# Designing a nanobody against a DUF4258 protein

The target is a DUF4258 domain-containing protein from Bacillota, possibly a single domain of it. Its binding site includes a helical face bearing V5, F9, R12 and I13, a loop from W60 to P67, and a patch from L87 to D89.

Target sequence: MSAKVIKAFRKRIEENVKKLFKEGSVKWDPHALAELDNDDITTEEVKAAIDSIELIELYWTHGYYSPKCLLYISIPGKPHTHIVTILSDTHVYVKTGYIVSDAKKFKSDGKTRVKDFEK

Starting nanobody: QVQLVESGGGSVQAGGSLRLSCAASGNVGSVFAVGWFRQAPGKEREGVAALIPFVYEKYYADSVKGRFTVSLDNAKNTVYLQMNSLKPEDTALYYCAASLNEDTGGLLRPDNYDYWGQGTQVTVSA

Folding the sequences together gives this model.
Amino acid sequence: MSAKVIKAFRKRIEENVKKLFKEGSVKWDPHALAELDNDDITTEEVKAAIDSIELIELYWTHGYYSPKCLLYISIPGKPHTHIVTILSDTHVYVKTGYIVSDAKKFKSDGKTRVKDFEK
Amino acid sequence: QVQLVESGGGSVQAGGSLRLSCAASGNVGSVFAVGWFRQAPGKEREGVAALIPFVYEKYYADSVKGRFTVSLDNAKNTVYLQMNSLKPEDTALYYCAASLNEDTGGLLRPDNYDYWGQGTQVTVSA
């Protein structure tokens, strides 16, 4: 999938995730629940902040049509937070979620990946 | 490379329903759109429905709107065409196809599609 197409559809992906969350059409992976709980973030806090999401990256893996979506989310009172989702026809599947804590992976804005090939 | 295999064709009386399946394998993540097409004897292949998987946007020919529904089971890499209220004029060989072309204006045009299944026959008797 070209970068041009991803840019053209970025807002549609964000709006689809928001819509499904607001409809209650969300399924939480047990791993996501455990990681969010570990970071003292409730699913209700994620839901309440859903309008703040920004798509950071898309990952196509393992011969699937639907990619994983890496989303930034701004939860009041929490540091920068990520959630990883997969869209389906009927639900958003939340695969993981966590506070962004590794400066080796992301810059201080919580949205910009530190490139592996820096000199 | 994307491989597509259709199934679910058959004979049904007018007013009946069928569900076609399109199982995909290979580099499925590169696919921009999946389309359903049909060709009756002596006629040109025509677009029936299309889906852009990563945003789940769906498109239909006017002749099937309200009767046909396209859907995706991502876990099985399978796209479905649910055909309800079938009419004799729906009789055709049905194909699924995959497009790597990122052109939303041609989703129902056969010439925008790169990979094709072998087809599955649908026959609707009066």
């Amino acid at each position: 999938m070209s970068a041009k197409v991803i840019k053209a559809f970025r807002k549609r992906i964000e709006e689809n995730v928001k819509k499904l969350f607001k409809e209650g059409s969300v399924k939480w992976d047990p791993h996501a629940l455990a990681e969010l709980d570990n970071d003292d973030i409730t699913t209700e806090e994620v839901k309440a902040a859903i309008d703040s999401i920004e798509l950071i990256e898309l990952y196509w893996t393992h011969g699937y049509y639907s990619p994983k979506c890496l989303l930034y989310i701004s939860i009041p009172g929490k540091p920068h937070t990520h959630i990883v989702t997969i869209l389906s026809d009927t639900h958003v599947y939340v695969k993981t979620g966590y506070i962004v804590s590794d400066a080796k992976k992301f810059k201080s804005d919580g949205k910009t990946r530190v490139k592996d090939f820096e000199k | 490379q994307v491989q597509l295999v259709e199934s679910g064709g058959g004979s049904v009386q007018a007013g009946g329903s069928l569900r076609l399946s399109c199982a995909a394998s290979g580099n499925v993540g590169s696919v921009f759109a999946v389309g359903w097409f049909r060709q009756a004897p002596g006629k040109e292949r025509e677009g029936v429905a299309a889906l852009i998987p990563f945003v789940y946007e769906k498109y239909y020919a006017d002749s099937v709107k309200g009767r046909f529904t396209v859907s995706l089971d991502n876990a099985k890499n399978t796209v479905y065409l649910q055909m309800n209220s079938l009419k004799p004029e729906d009789t055709a060989l049905y194909y699924c196809a995959a497009s790597l072309n990122e052109d939303t204006g041609g989703l129902l045009r056969p010439d925008n599609y790169d990979y094709w299944g072998q087809g599955t026959q649908v026959t609707v008797s009066a």

Structures and binding outcomes here are all computed, with none measured. Numbering runs sequentially along each chain. Each mutant is made from, and compared with, the best design so far, called the working design. Mutations are always in the nanobody.

## Y to R at position 56

Does arginine suit this CDR2 position? Y56 packs against target L87, S88 and D89, and hydrogen-bonds to S66 and the L87 backbone. The mutant is predicted to bind far more weakly. No reliable pose emerges; perhaps a charged side chain fits poorly here, even beside acidic D89.

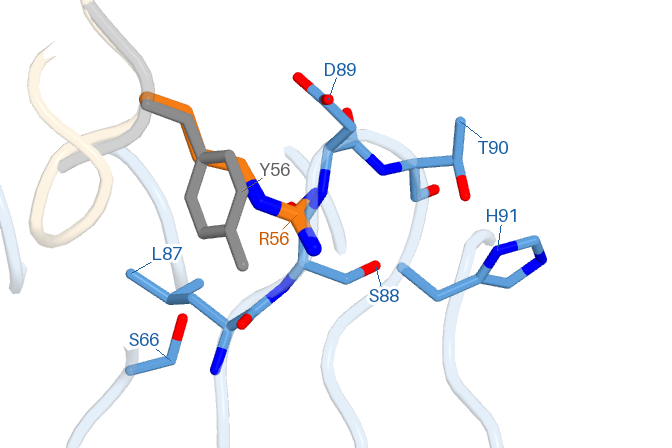
Y to R at position 56, overlaid on the earlier pose near target S66 and L87 to H91, with the old side chain gray, the new orange and the target blue. Throughout, dashed lines are the polar contacts of just the one model drawn; the text follows the consensus of the predictions, so the two can differ.

## Y to L at position 56

What about leucine against the same target patch, L87 to D89? Predicted affinity increases, and this mutant becomes the working design. Leucine keeps the packing without tyrosine's hydrogen bonds, suggesting that a compact nonpolar fit matters more here.

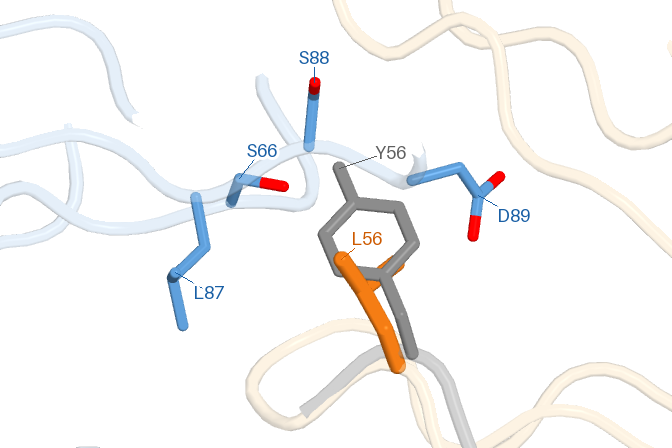
Y to L at position 56, with target S66, L87, S88 and D89.

## G to F at position 29

Is there room for a ring in CDR1? The G29 backbone hydrogen-bonds to target W60 and Y64. The result is a large predicted loss. F29 rests on target H62, both bonds disappear, and nanobody V28 leaves target Y64 and Y65. The ring probably displaces the loop.

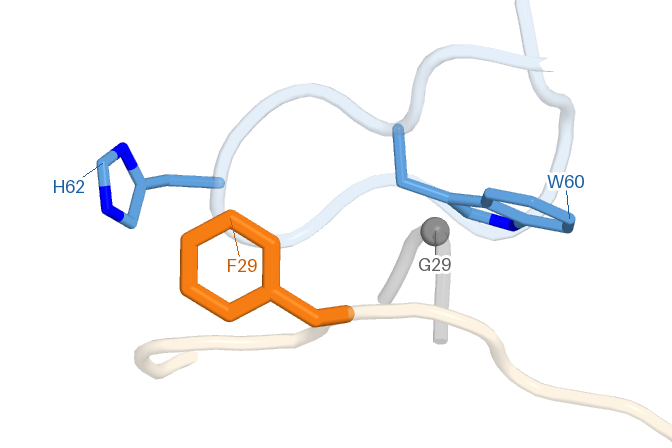
G to F at position 29, with target W60 and H62 and the old binder overlaid on the new pose.

## V to F at position 28

How does phenylalanine fare next door? V28 in CDR1 lies against target G63, Y64 and Y65. Predicted affinity decreases sharply. F28 touches the same residues, but nanobody G29 and N74 lose backbone hydrogen bonds to the target loop, as though the ring pries its neighbors away.

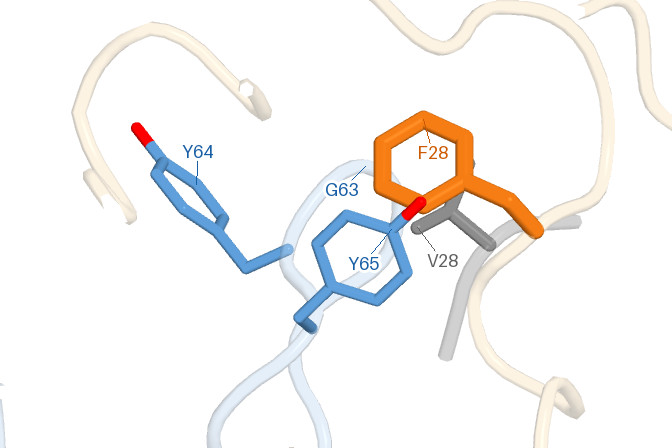
V to F at position 28, with target G63, Y64 and Y65.

## G to L at position 26 and F to R at position 54

What happens when both CDR1 and CDR2 change? G26 grazes target G63, while F54 nestles among target M1, V5, F9, I13, L58, W60 and P67. The pair is predicted to bind far more weakly, with no dependable pose. Burying a charge in that hydrophobic pocket is a plausible cause, though neither mutation is tested alone.

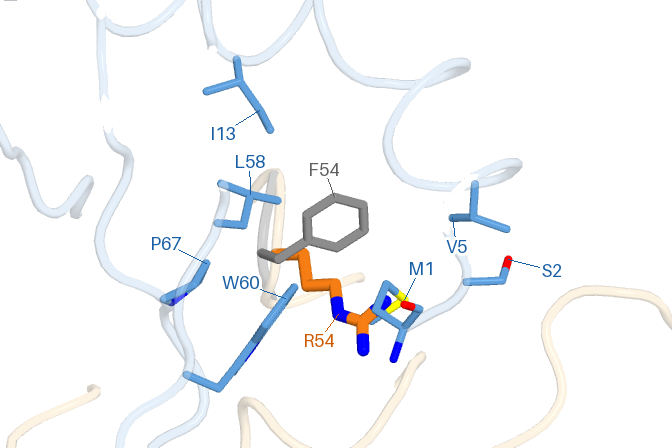
F to R at position 54, overlaid on the earlier pose among target M1, V5, I13, L58, W60 and P67.

## V to P at position 31

Can proline stand in for V31, which packs against target Y65 from CDR1? A large predicted loss follows. P31 still meets Y65, but nanobody V28 and G29 lose contacts with the target loop. Proline's constrained backbone may reshape CDR1.

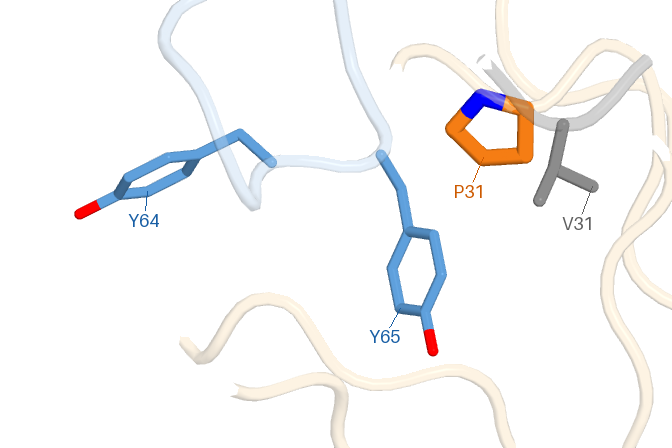
V to P at position 31, with target Y64 and Y65.

## V to G at position 31

And if the side chain touching target Y65 is removed? Predicted affinity drops steeply. G31 only brushes target W60 and Y65, and nanobody G29 loses its bond to target Y64. Valine likely both fills space and steadies the loop.

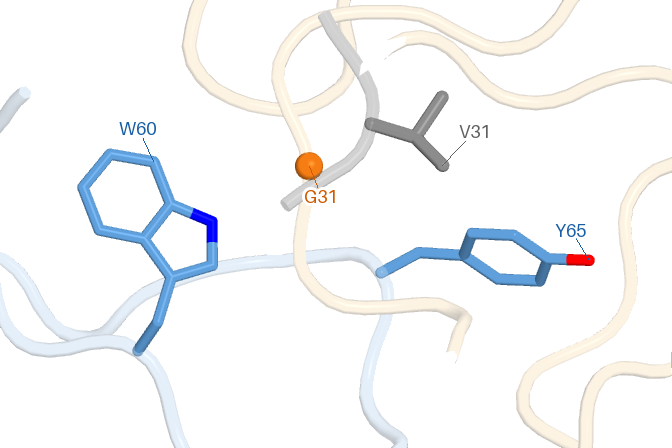
V to G at position 31, with target W60 and Y65.

## G to F at position 29 and F to G at position 32

Can CDR1's ring be relocated? G29 bonds to target W60 and Y64, while F32 covers target M1, V5 and F9. The mutant is predicted to bind much more weakly and has no credible pose. F29 alone already brings a large predicted loss, so the cost of removing F32 stays unknown.

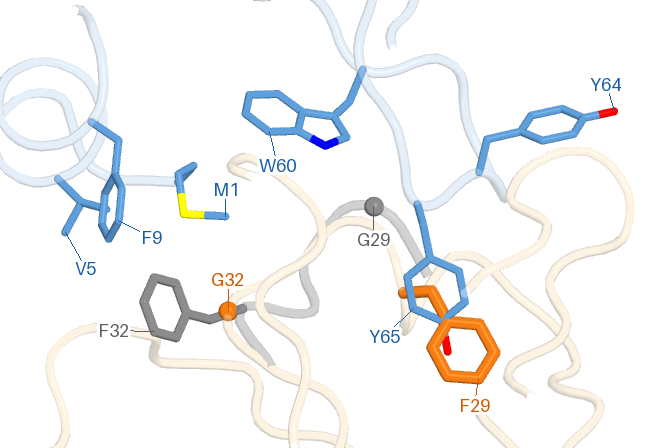
G to F at position 29 and F to G at position 32, overlaid on the earlier pose near target M1, V5, F9, W60, Y64 and Y65.

## V to L at position 28

How does leucine compare with valine against target G63, Y64 and Y65? Predicted affinity is essentially unchanged, and the working design keeps valine. L28 holds the same contacts, while nanobody N74 shifts toward target L87 and S88. The position seems to accept a flexible aliphatic chain more readily than a ring.

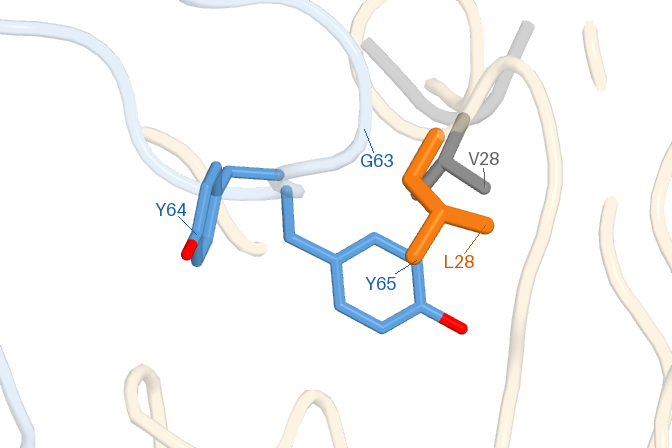
V to L at position 28, with target G63, Y64 and Y65.

## G to S at position 26 and E to Y at position 102

What do changes in CDR1 and CDR3 do together? G26 skims target G63; E102 packs on target M1 and V5 and hydrogen-bonds to S2. Together they give a large predicted loss. Y102 moves to target A8 and F9, S26 makes little contact, and nanobody F32 leaves target M1 and V5. Either mutation could drive this rearrangement.

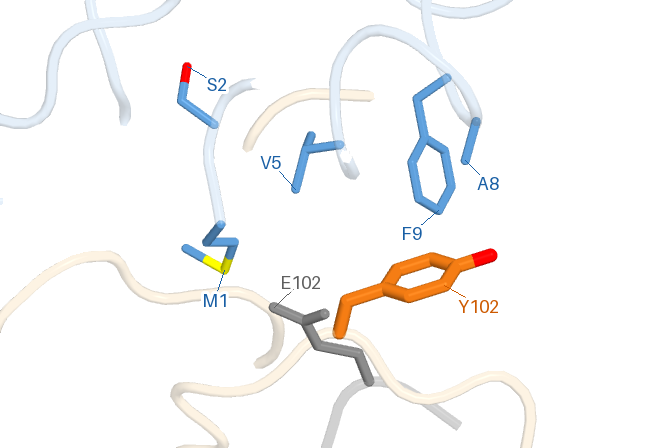
E to Y at position 102, with target M1, S2, V5, A8 and F9.

## G to L at position 29

Does leucine fit where G29 bonds to target W60 and Y64? Predicted affinity decreases greatly, and the complex has no trustworthy pose. As with phenylalanine, crowding is the likely problem.

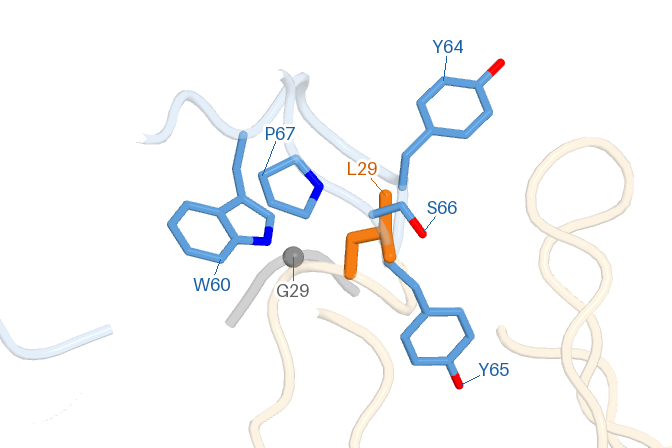
G to L at position 29, overlaid on the earlier pose near target W60 and Y64 to P67.

## G to S at position 29

What about serine, at that same contact with target W60 and Y64? This mutant is predicted to bind more tightly and becomes the working design. S29 packs against W60, although glycine's backbone bonds are gone. A small side chain apparently fills a gap too tight for leucine or phenylalanine.

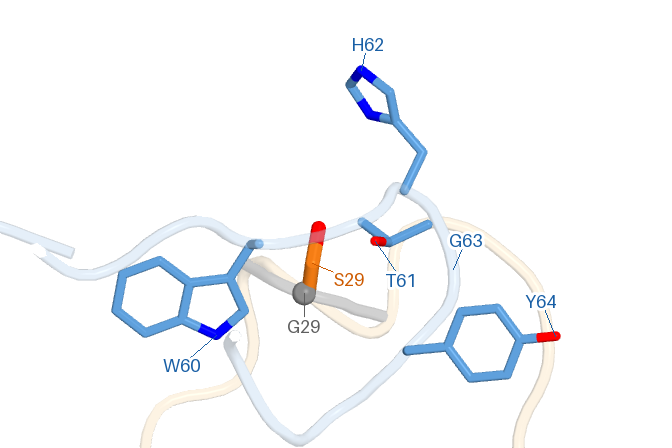
G to S at position 29, with target W60 to Y64.

## V to L at position 28 and V to Q at position 55

Can both valines be replaced? V28 touches target G63 to Y65; V55 in CDR2 packs on target F9 and I13, with its backbone bonded to N16. The predicted loss is large, with no reliable pose. Since L28 is neutral in an earlier design, suspicion falls on polar glutamine against the hydrophobic helix face, though it is untested alone.

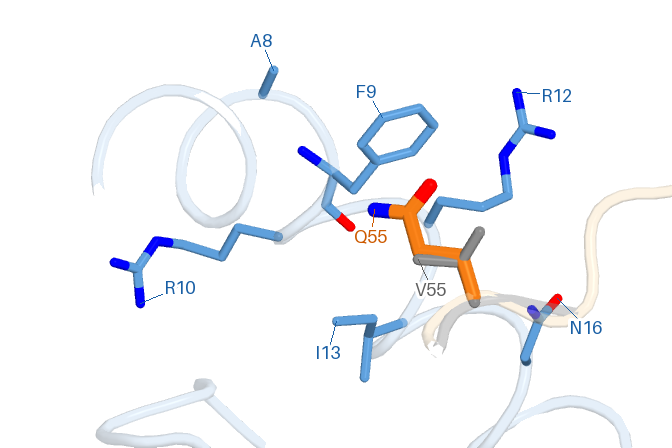
V to Q at position 55, overlaid on the earlier pose near target F9, R12, I13 and N16.

## P to G at position 53 and T to L at position 104

What follows from loosening CDR2 and adding grease to CDR3? P53 rests on target Y65, and T104 on target F9. The mutant is predicted to bind far more weakly. G53 trades its packing for a backbone bond to target S66, which loses a bond to nanobody N74; L104 still touches F9. Lost proline rigidity may matter, but the two effects cannot be separated.

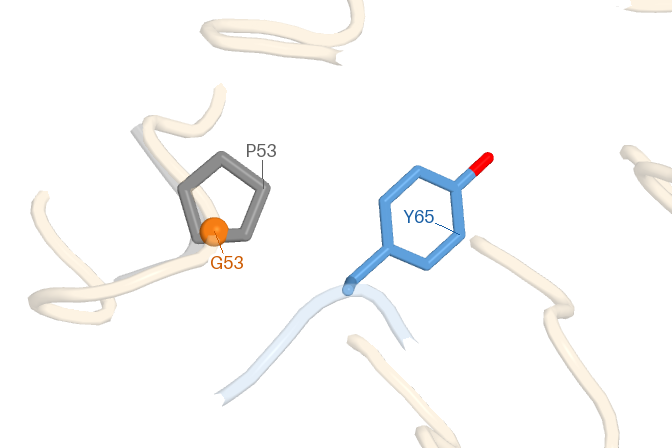
P to G at position 53, with target Y65.

## F to Y at position 54

What difference does a hydroxyl make? F54 fills the target's hydrophobic pocket between the helix and W60. Predicted affinity falls sharply. Y54 loses contact with target I13 and L58 and gains no hydrogen bond, suggesting that the pocket has little room for a polar group.

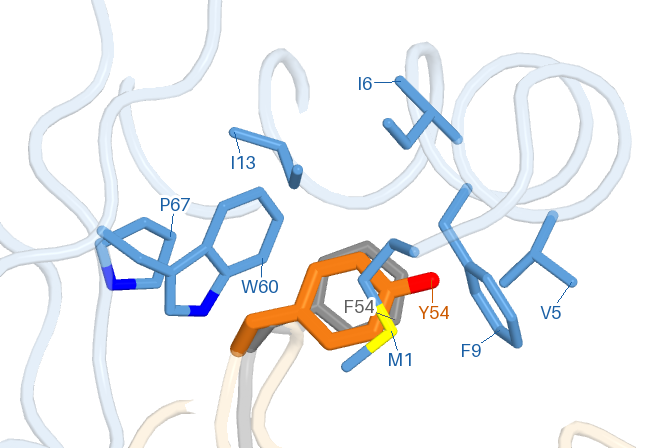
F to Y at position 54, with target M1, V5, I6, F9, I13, W60 and P67.

## L to F at position 56

How does a purely nonpolar ring do where L56 meets target L87, S88 and D89? It is predicted to bind more weakly. The contacts are unchanged and do not explain this, though leucine's shape may fit better than either aromatic ring.

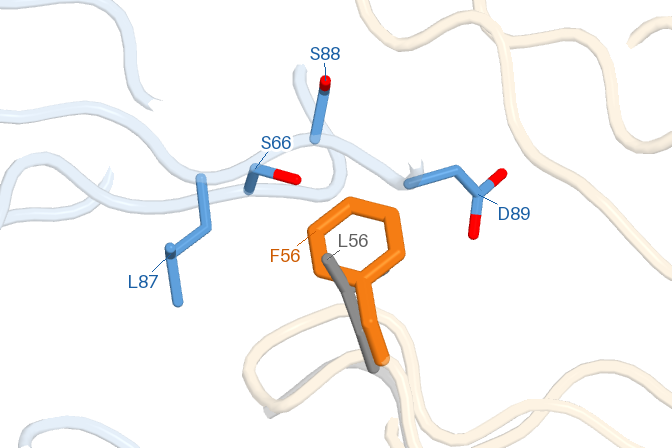
L to F at position 56, with target S66, L87, S88 and D89.

## E to Y at position 102

What does this mutation do alone? E102 touches target M1 and V5 and hydrogen-bonds to S2. Predicted affinity decreases. Y102 keeps the packing but loses the bonds, and nanobody F32 slips off target V5. Glutamate probably helps anchor the target's N-terminus.

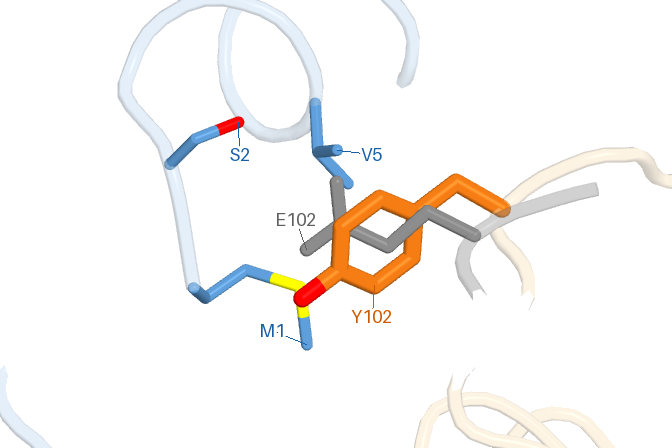
E to Y at position 102, with target M1, S2 and V5.

## V to I at position 31 and E to L at position 57

How do these two aliphatic replacements fare? V31 touches target Y65, while E57 in CDR2 forms a salt bridge with target R12. The pair brings a predicted gain and becomes the working design. I31 stays on Y65, and L57 gives up the salt bridge while packing on R12 and F9. Added nonpolar contact may outweigh the lost charge pair, but neither mutation can be credited alone.

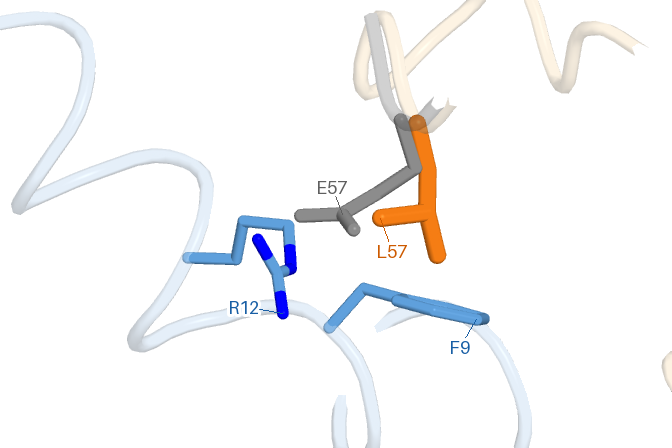
E to L at position 57, with target F9 and R12.

## The final design

The best design carries G to S at position 29, V to I at position 31, Y to L at position 56 and E to L at position 57. It is predicted to bind far more tightly than the starting nanobody, with a confidently modelled interface.

Final nanobody: QVQLVESGGGSVQAGGSLRLSCAASGNVSSIFAVGWFRQAPGKEREGVAALIPFVLLKYYADSVKGRFTVSLDNAKNTVYLQMNSLKPEDTALYYCAASLNEDTGGLLRPDNYDYWGQGTQVTVSA

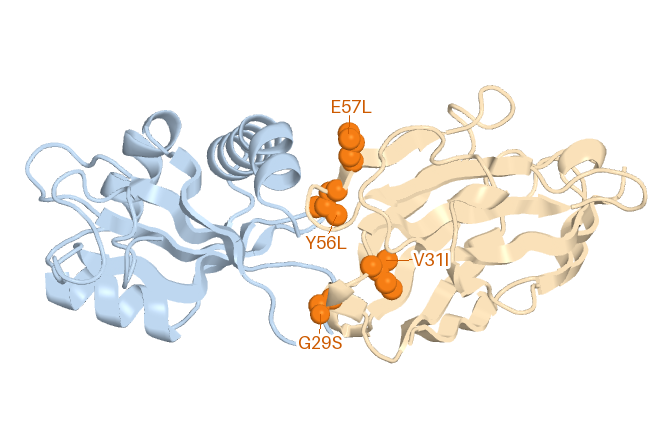
The final complex, with the target pale blue, the nanobody pale orange and the changed side chains as orange spheres.

## What this target wants

The predictions favor hydrophobic coverage of the target's helix, with nanobody F54 in the pocket and V55 and L57 against target F9. They also favor enclosing target Y65 with valine or leucine at 28, valine or isoleucine at 31, P53 and framework residues A24, V34, L72 and V79.

Elsewhere, they prefer a small serine at 29 beside target W60, leucine at 56 against target L87 to D89, and glutamate at 102 bonded to target S2. The final model also retains nanobody N74's hydrogen bonds to the target loop and K58's salt bridge to target D89, neither tested by mutating those residues.

The predictions discourage a ring at 28, bulk at 29, glycine or proline at 31, polar groups at 54, and arginine or aromatic rings at 56.